# Substitutions in a minibinder against MntR

Target, the transcriptional regulator MntR from Pirellulaceae: MRKPSTRSSPTKNQHESVRKDHAIETAQDYVEAIDDLIAEKGECRLVEIARRFAVSHVTANRTVARLKRDGFVQSEPYGPISLTASGRRMAIESRRRHEIVLRFLKTLGVREETAVLDAEGMEHHVSEETLQAMERYVQRETETAEETNSSGKNPVAVNTKPRRRG

Starting binder, 86 residues: GREEKRRAIEEALRLLDEAEGLPPEERKRVAERIYRMLRPVLLKAFELMAAAKQYGLMAGDPDDPEAARAQARIVRRILEENLRSL

Here is the predicted structure of the unmutated complex.
Amino acid sequence: MRKPSTRSSPTKNQHESVRKDHAIETAQDYVEAIDDLIAEKGECRLVEIARRFAVSHVTANRTVARLKRDGFVQSEPYGPISLTASGRRMAIESRRRHEIVLRFLKTLGVREETAVLDAEGMEHHVSEETLQAMERYVQRETETAEETNSSGKNPVAVNTKPRRRG
Amino acid sequence: GREEKRRAIEEALRLLDEAEGLPPEERKRVAERIYRMLRPVLLKAFELMAAAKQYGLMAGDPDDPEAARAQARIVRRILEENLRSL
Repeated sequence: MRKPSTRSSPTKNQHESVRKDHAIETAQDYVEAIDDLIAEKGECRLVEIARRFAVSHVTANRTVARLKRDGFVQSEPYGPISLTASGRRMAIESRRRHEIVLRFLKTLGVREETAVLDAEGMEHHVSEETLQAMERYVQRETETAEETNSSGKNPVAVNTKPRRRG
Repeated sequence: GREEKRRAIEEALRLLDEAEGLPPEERKRVAERIYRMLRPVLLKAFELMAAAKQYGLMAGDPDDPEAARAQARIVRRILEENLRSL
């Protein structure tokens, strides 16, 4: 039996991918914040999460409960919230993505305050391919700046010096 | 300046009202537009930026419209506070 070639539209798959990315973004934001709160205050409680995200206690509780079911977060009854090994790995990865995007934006000449805000808005929405391209761009610009500073160029001089191009 | 910030806040409040009656997908688009519009004019409004980001993330969830409504109220409160301080 033949099926129509449009059974799974690219538009529908694109919308479902966007929804999955937003769920991942929430998880990444929460595990990073829990990691930060533990480092800053020695422990993480639900009220601090709600305050940090400017959400209701009910909303924070539902999100944390989901993260516990998904294996990223753990807590004892009436106790503080902590990360599992998987949650910690996710927090580390989220922080890595933030730093890559932040460095890229600063290399473009975006001032620090703006770059921090834009990086937080972007870091969950770029593919690993794009992040790697950002890293390569930053590396090339750093090497180009070093080459320009250490090896002058005389574009109109006829007295030639040996030059090597890498 | 102050007048550009006032216009952004007033427009954001209007969009919050309009989003309340929208289906989840359209509500999410409006929520994301609110966030993008406020960001350049509220650089030091950390609480507002956090609240608006969370609204954008949850506004499209068809399974939890109550969370979206609660978050919209939080964003509205903060917007109104910012408007009064202008």

The site is mostly helical. It includes target H22, E25 and D29, the stretch from F53 through the A54–S56 loop to R62, and D118. The binder meets it mainly with helices 2, 3 and 4.

All structures and effects on binding here are a prediction model's plausible guesses, not measurements. Each mutant is built on and compared with the reference, the best design so far, which is initially the starting binder.

## M58N

Binder M58, in helix 3, only grazes target T59. Asparagine here is predicted to diminish binding, and the mutant is set aside. It has no reliable bound pose to inspect. Asparagine is shorter, more polar and less suited to helices than methionine, any of which could matter.

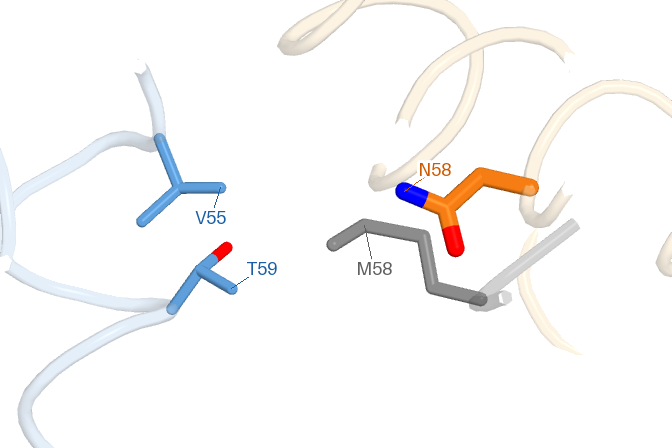
M58N beside target V55 and T59, with the old side chain in gray, the new one in orange and target residues in blue. The close-ups each come from a single predicted structure, whose polar contacts are dashed; some don't hold up in repeat predictions, and the text doesn't count them.

## Q71Y

In binder helix 4, Q71 hydrogen-bonds to the backbone of target A54 and rests against target V55. The substitution is predicted to diminish binding, so glutamine stays. The model cannot place the mutant with confidence. A rigid ring probably cannot reproduce the way the flexible amide meets the loop backbone.

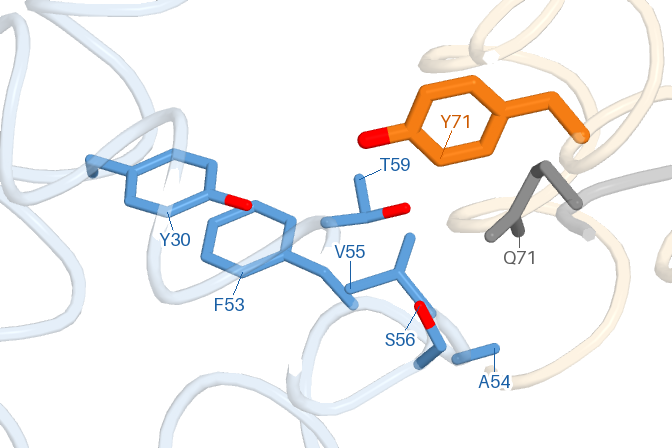
Q71Y with target Y30, F53, A54, V55, S56 and T59.

## K28Y

Binder K28, in helix 2, lies against target H22 and hydrogen-bonds to it. Tyrosine is predicted to boost binding, and this mutant becomes the reference. Y28 packs against target H15 and V18, while binder E25 also gains contact with H15. The broad ring may cover this face of the target helix well enough to outweigh the lost hydrogen bond.

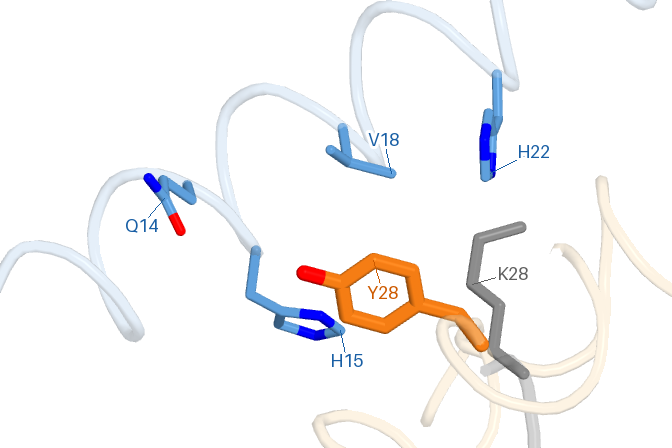
K28Y with target Q14, H15, V18 and H22.

## L57H

The side chain of binder L57, in helix 3, contacts target H22 and E25, and its backbone hydrogen-bonds to H22. With histidine, predicted binding diminishes, and leucine is retained. H57 still packs against both residues and hydrogen-bonds to target T26, but binder Y28 loses contact with target H15. The new bond may not repay the cost of burying a polar ring.

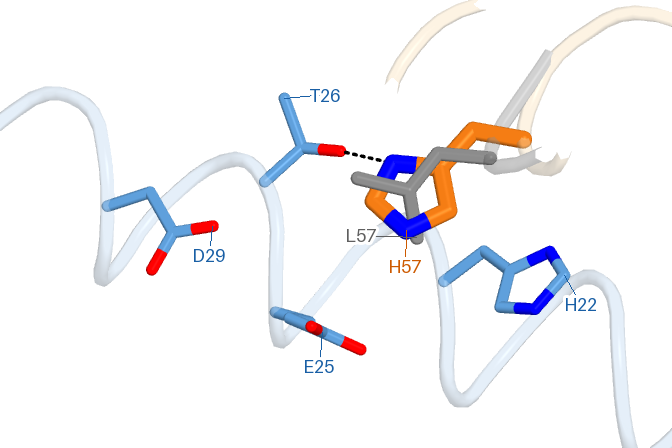
L57H with target H22, E25, T26 and D29.

## E25M

The binder's own E25, in helix 2, leans on target H15. Methionine leaves predicted binding essentially unchanged and is not adopted. M25 touches target Q14, H15 and V18. Binder D61 gains packing and D63 a salt bridge with target R19, while binder P62 loses contact with R19 and Y28 with H15. These gains and losses may simply cancel.

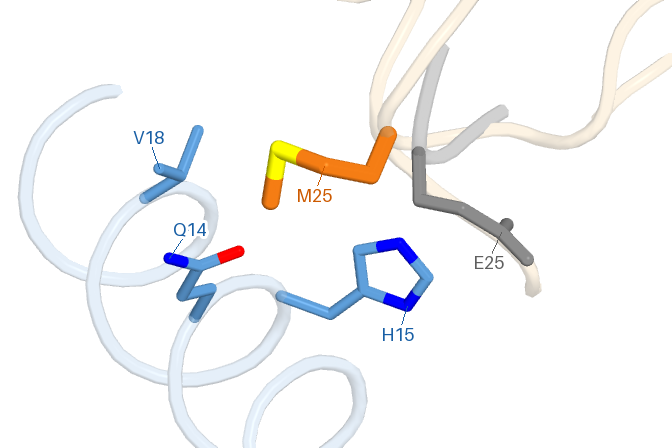
Binder E25M with target Q14, H15 and V18.

## Q71M

This substitution replaces the binder glutamine that bonds to the target A54 backbone and contacts V55. It is predicted to diminish binding sharply and is dropped. No dependable pose emerges. Methionine resembles glutamine in size and flexibility but cannot donate a side-chain hydrogen bond, which suggests that filling the space is not enough.

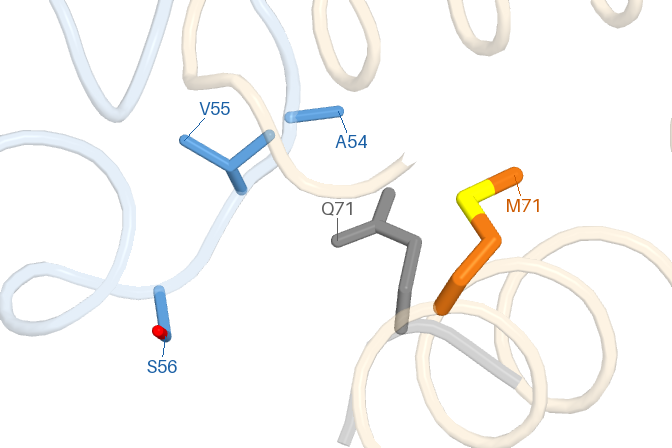
Q71M, laid onto the reference pose, with target A54, V55 and S56.

## L43N

Binder L43 sits in a loop, at the fringe of target R111, E113, T114 and L117. A boost in binding is predicted for asparagine, making K28Y/L43N the reference. N43 only skims target E113 and L117, so direct contacts do not explain the gain. A small polar residue may suit the loop better than a leucine with little to pack against.

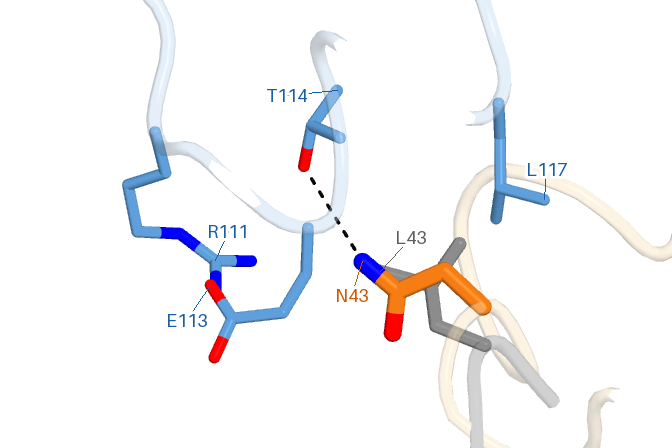
L43N with target R111, E113, T114 and L117.

## Q54N

Binder Q54, in helix 3, nestles against target F53 and V55. Shortening it by one methylene is predicted to diminish binding greatly, and the reference stands. N54 keeps V55 but trades packing against F53 for a hydrogen bond to that residue's backbone. Binder L57 also loses contact with target E25. Glutamine's reach across the nonpolar patch seems to matter more than the new bond.

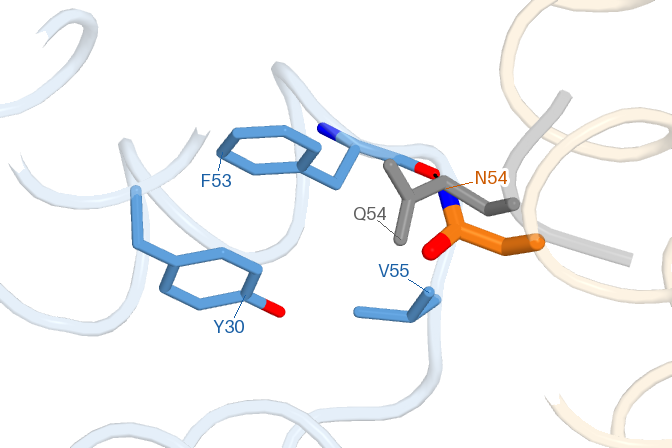
Q54N with target Y30, F53 and V55.

## L57H

Histidine now replaces binder L57 in the K28Y/L43N background, where the leucine contacts target H22 and E25. The substitution is again predicted to diminish binding and is not kept. H57 preserves those contacts and bonds to target T26, and binder D63 gains a salt bridge to target R19. The contacts alone do not account for the decline, though a preference for a nonpolar side chain would fit both backgrounds.

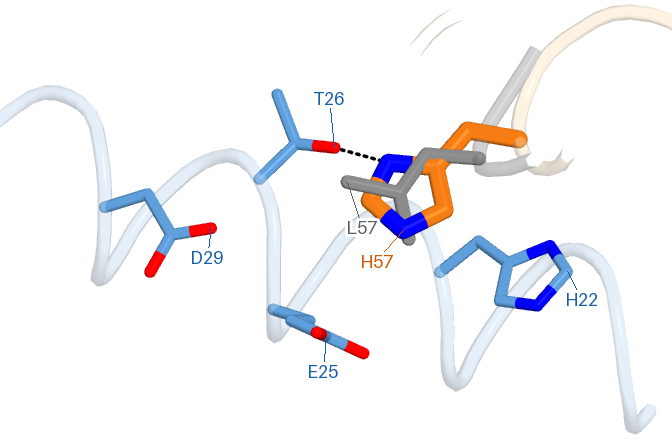
L57H with target H22, E25, T26 and D29.

## Q71W

Tryptophan takes the place of binder Q71, the partner of target V55 and the A54 backbone. Predicted binding diminishes steeply, so Q71 remains. This mutant cannot be docked with confidence either. Taken with tyrosine and methionine, it suggests that the loop needs a slim side chain with a well-placed polar tip.

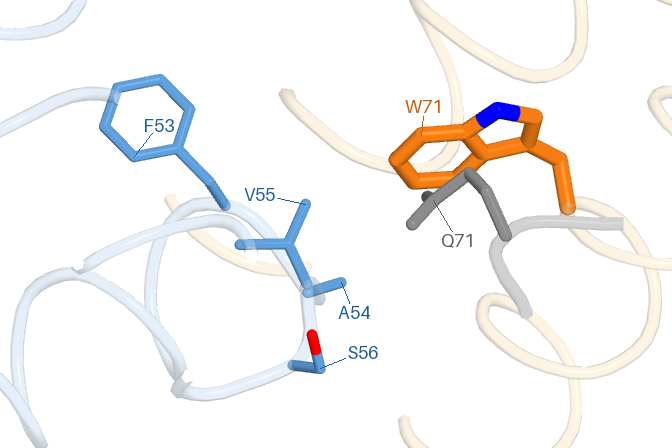
Q71W with target F53, A54, V55 and S56.

## A51L

Binder A51, in helix 3, makes only glancing contact with target F53 and A54. Leucine is predicted to diminish binding severely and is discarded. The mutant's pose is too uncertain to interpret. There may be no room for a larger side chain where the helix passes the target loop.

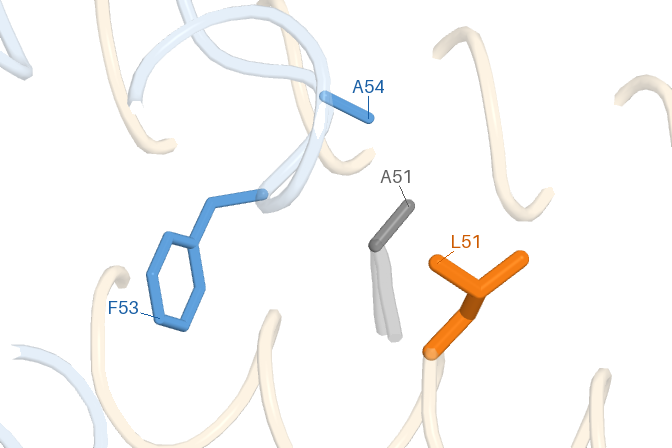
A51L with target F53 and A54.

## I74V

Binder I74, in helix 4, sits against target V55 and S56. Trimming it to valine is predicted to diminish binding, and isoleucine stays. V74 scarcely reaches target A54 and S56 and no longer packs against V55. A new salt bridge from binder K53 to target E120 apparently does not make up for the looser fit.

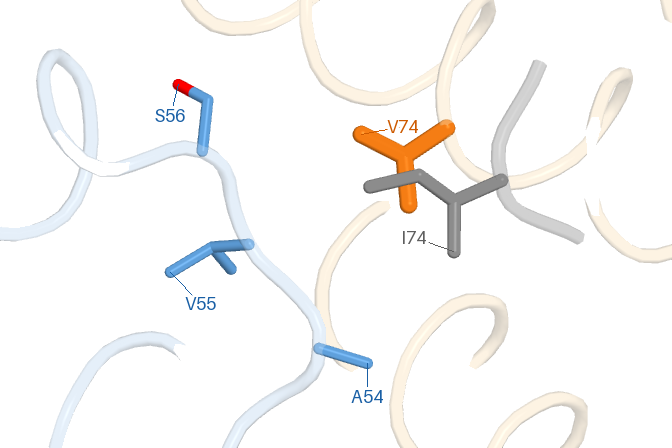
I74V with target A54, V55 and S56.

## G56V

Binder G56 lies within helix 3, in marginal contact with target H22. The model predicts that valine boosts binding, and the reference becomes K28Y/L43N/G56V. V56 is just as marginal to H22, and binder P62 loses contact with target R19, so the interface offers no clear explanation. Replacing a flexible glycine may steady the helix that carries K53, Q54 and L57.

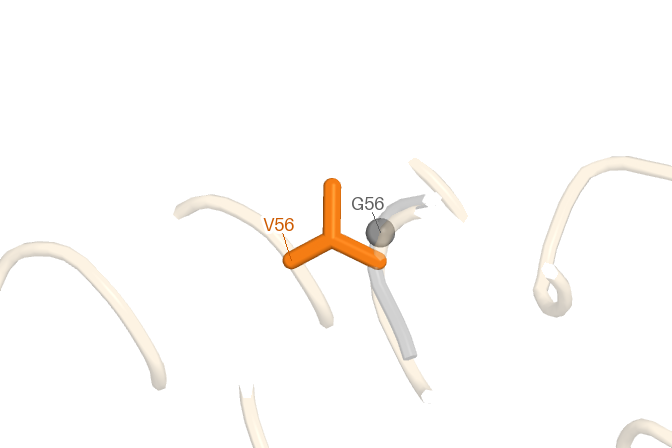
G56V, with no target residue close enough to be drawn.

## L57V

In this reference, binder L57 packs against target H22. Valine is predicted to diminish binding strongly and is not carried forward. V57 only brushes target H22 and T26, although binder Y28 gains a hydrogen bond to H22. Together with the histidine mutants, this suggests that the position needs both leucine's reach and its nonpolar character.

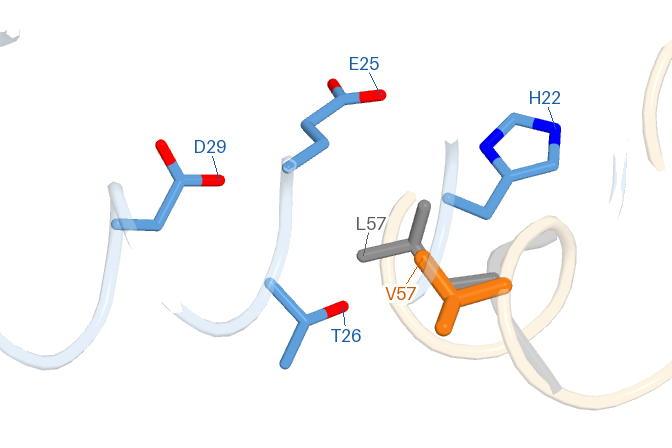
L57V with target H22, E25, T26 and D29.

## Y28K

Binder Y28 now rests on target V18 and H22, and this substitution restores the starting lysine. The reversion is predicted to diminish binding, so tyrosine is kept. K28 still contacts H22 but loses V18. Packing against V18 accompanies tyrosine's advantage in both backgrounds, making it a likely source of the benefit.

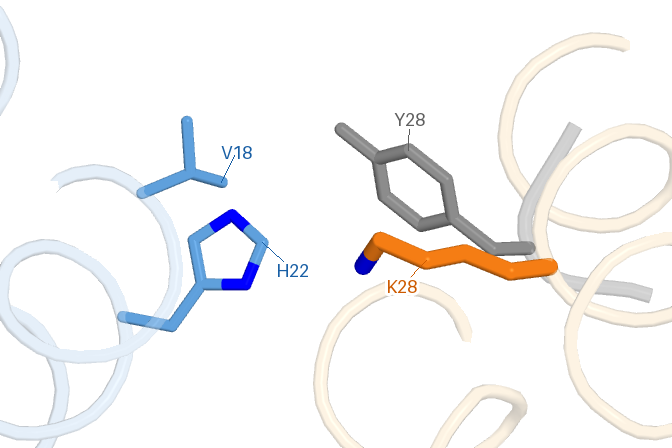
Y28K with target V18 and H22.

## K28Y/L43N/G56V

The best design overall carries these three substitutions: GREEKRRAIEEALRLLDEAEGLPPEERYRVAERIYRMLRPVLNKAFELMAAAKQYVLMAGDPDDPEAARAQARIVRRILEENLRSL

It is predicted to bind far better than the starting binder, with a confidently modelled interface. In this complex, binder N43 hydrogen-bonds to target E113, a bond not seen when the substitution was introduced, and binder M58 packs against target T59.

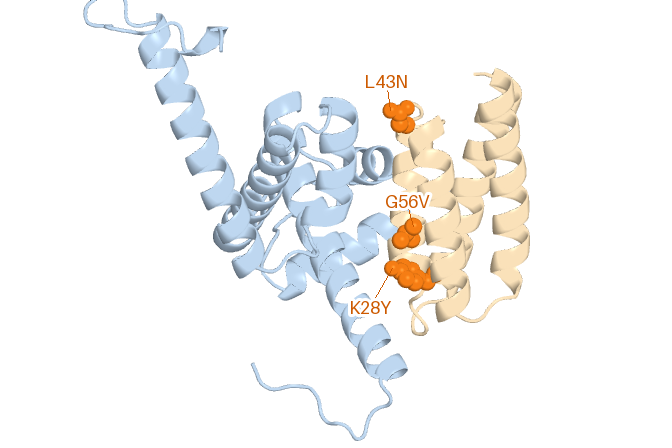
The whole final complex, with the target in pale blue, the binder in pale orange and side chains that differ from the start as orange spheres.

## What the predictions favor against MntR

Around target F53–S56, the predictions favor a close fit: binder Q71 to bond to the A54 backbone, Q54 to span F53 and V55, I74 to reach V55 and S56, and a small alanine at 51. Along the target helix bearing V18 and H22, they favor tyrosine at binder position 28 and leucine at 57. Binder position 25 accepts either glutamate or methionine. Asparagine is preferred to leucine at 43, valine to glycine at 56, and methionine to asparagine at 58.

The modelled interface also includes salt bridges from binder R39 to target D118, binder K53 to target E25 and D29, and binder D64 to target R62, plus packing of binder A50 against target F53. These binder positions are not varied, so their importance is untested.

The changes to avoid, by these predictions, are shorter side chains at binder positions 54, 57 and 74, added bulk at 51, and aromatic or nonpolar replacements for Q71. An extra hydrogen bond is not enough on its own, as N54 and H57 each make one and still diminish predicted binding.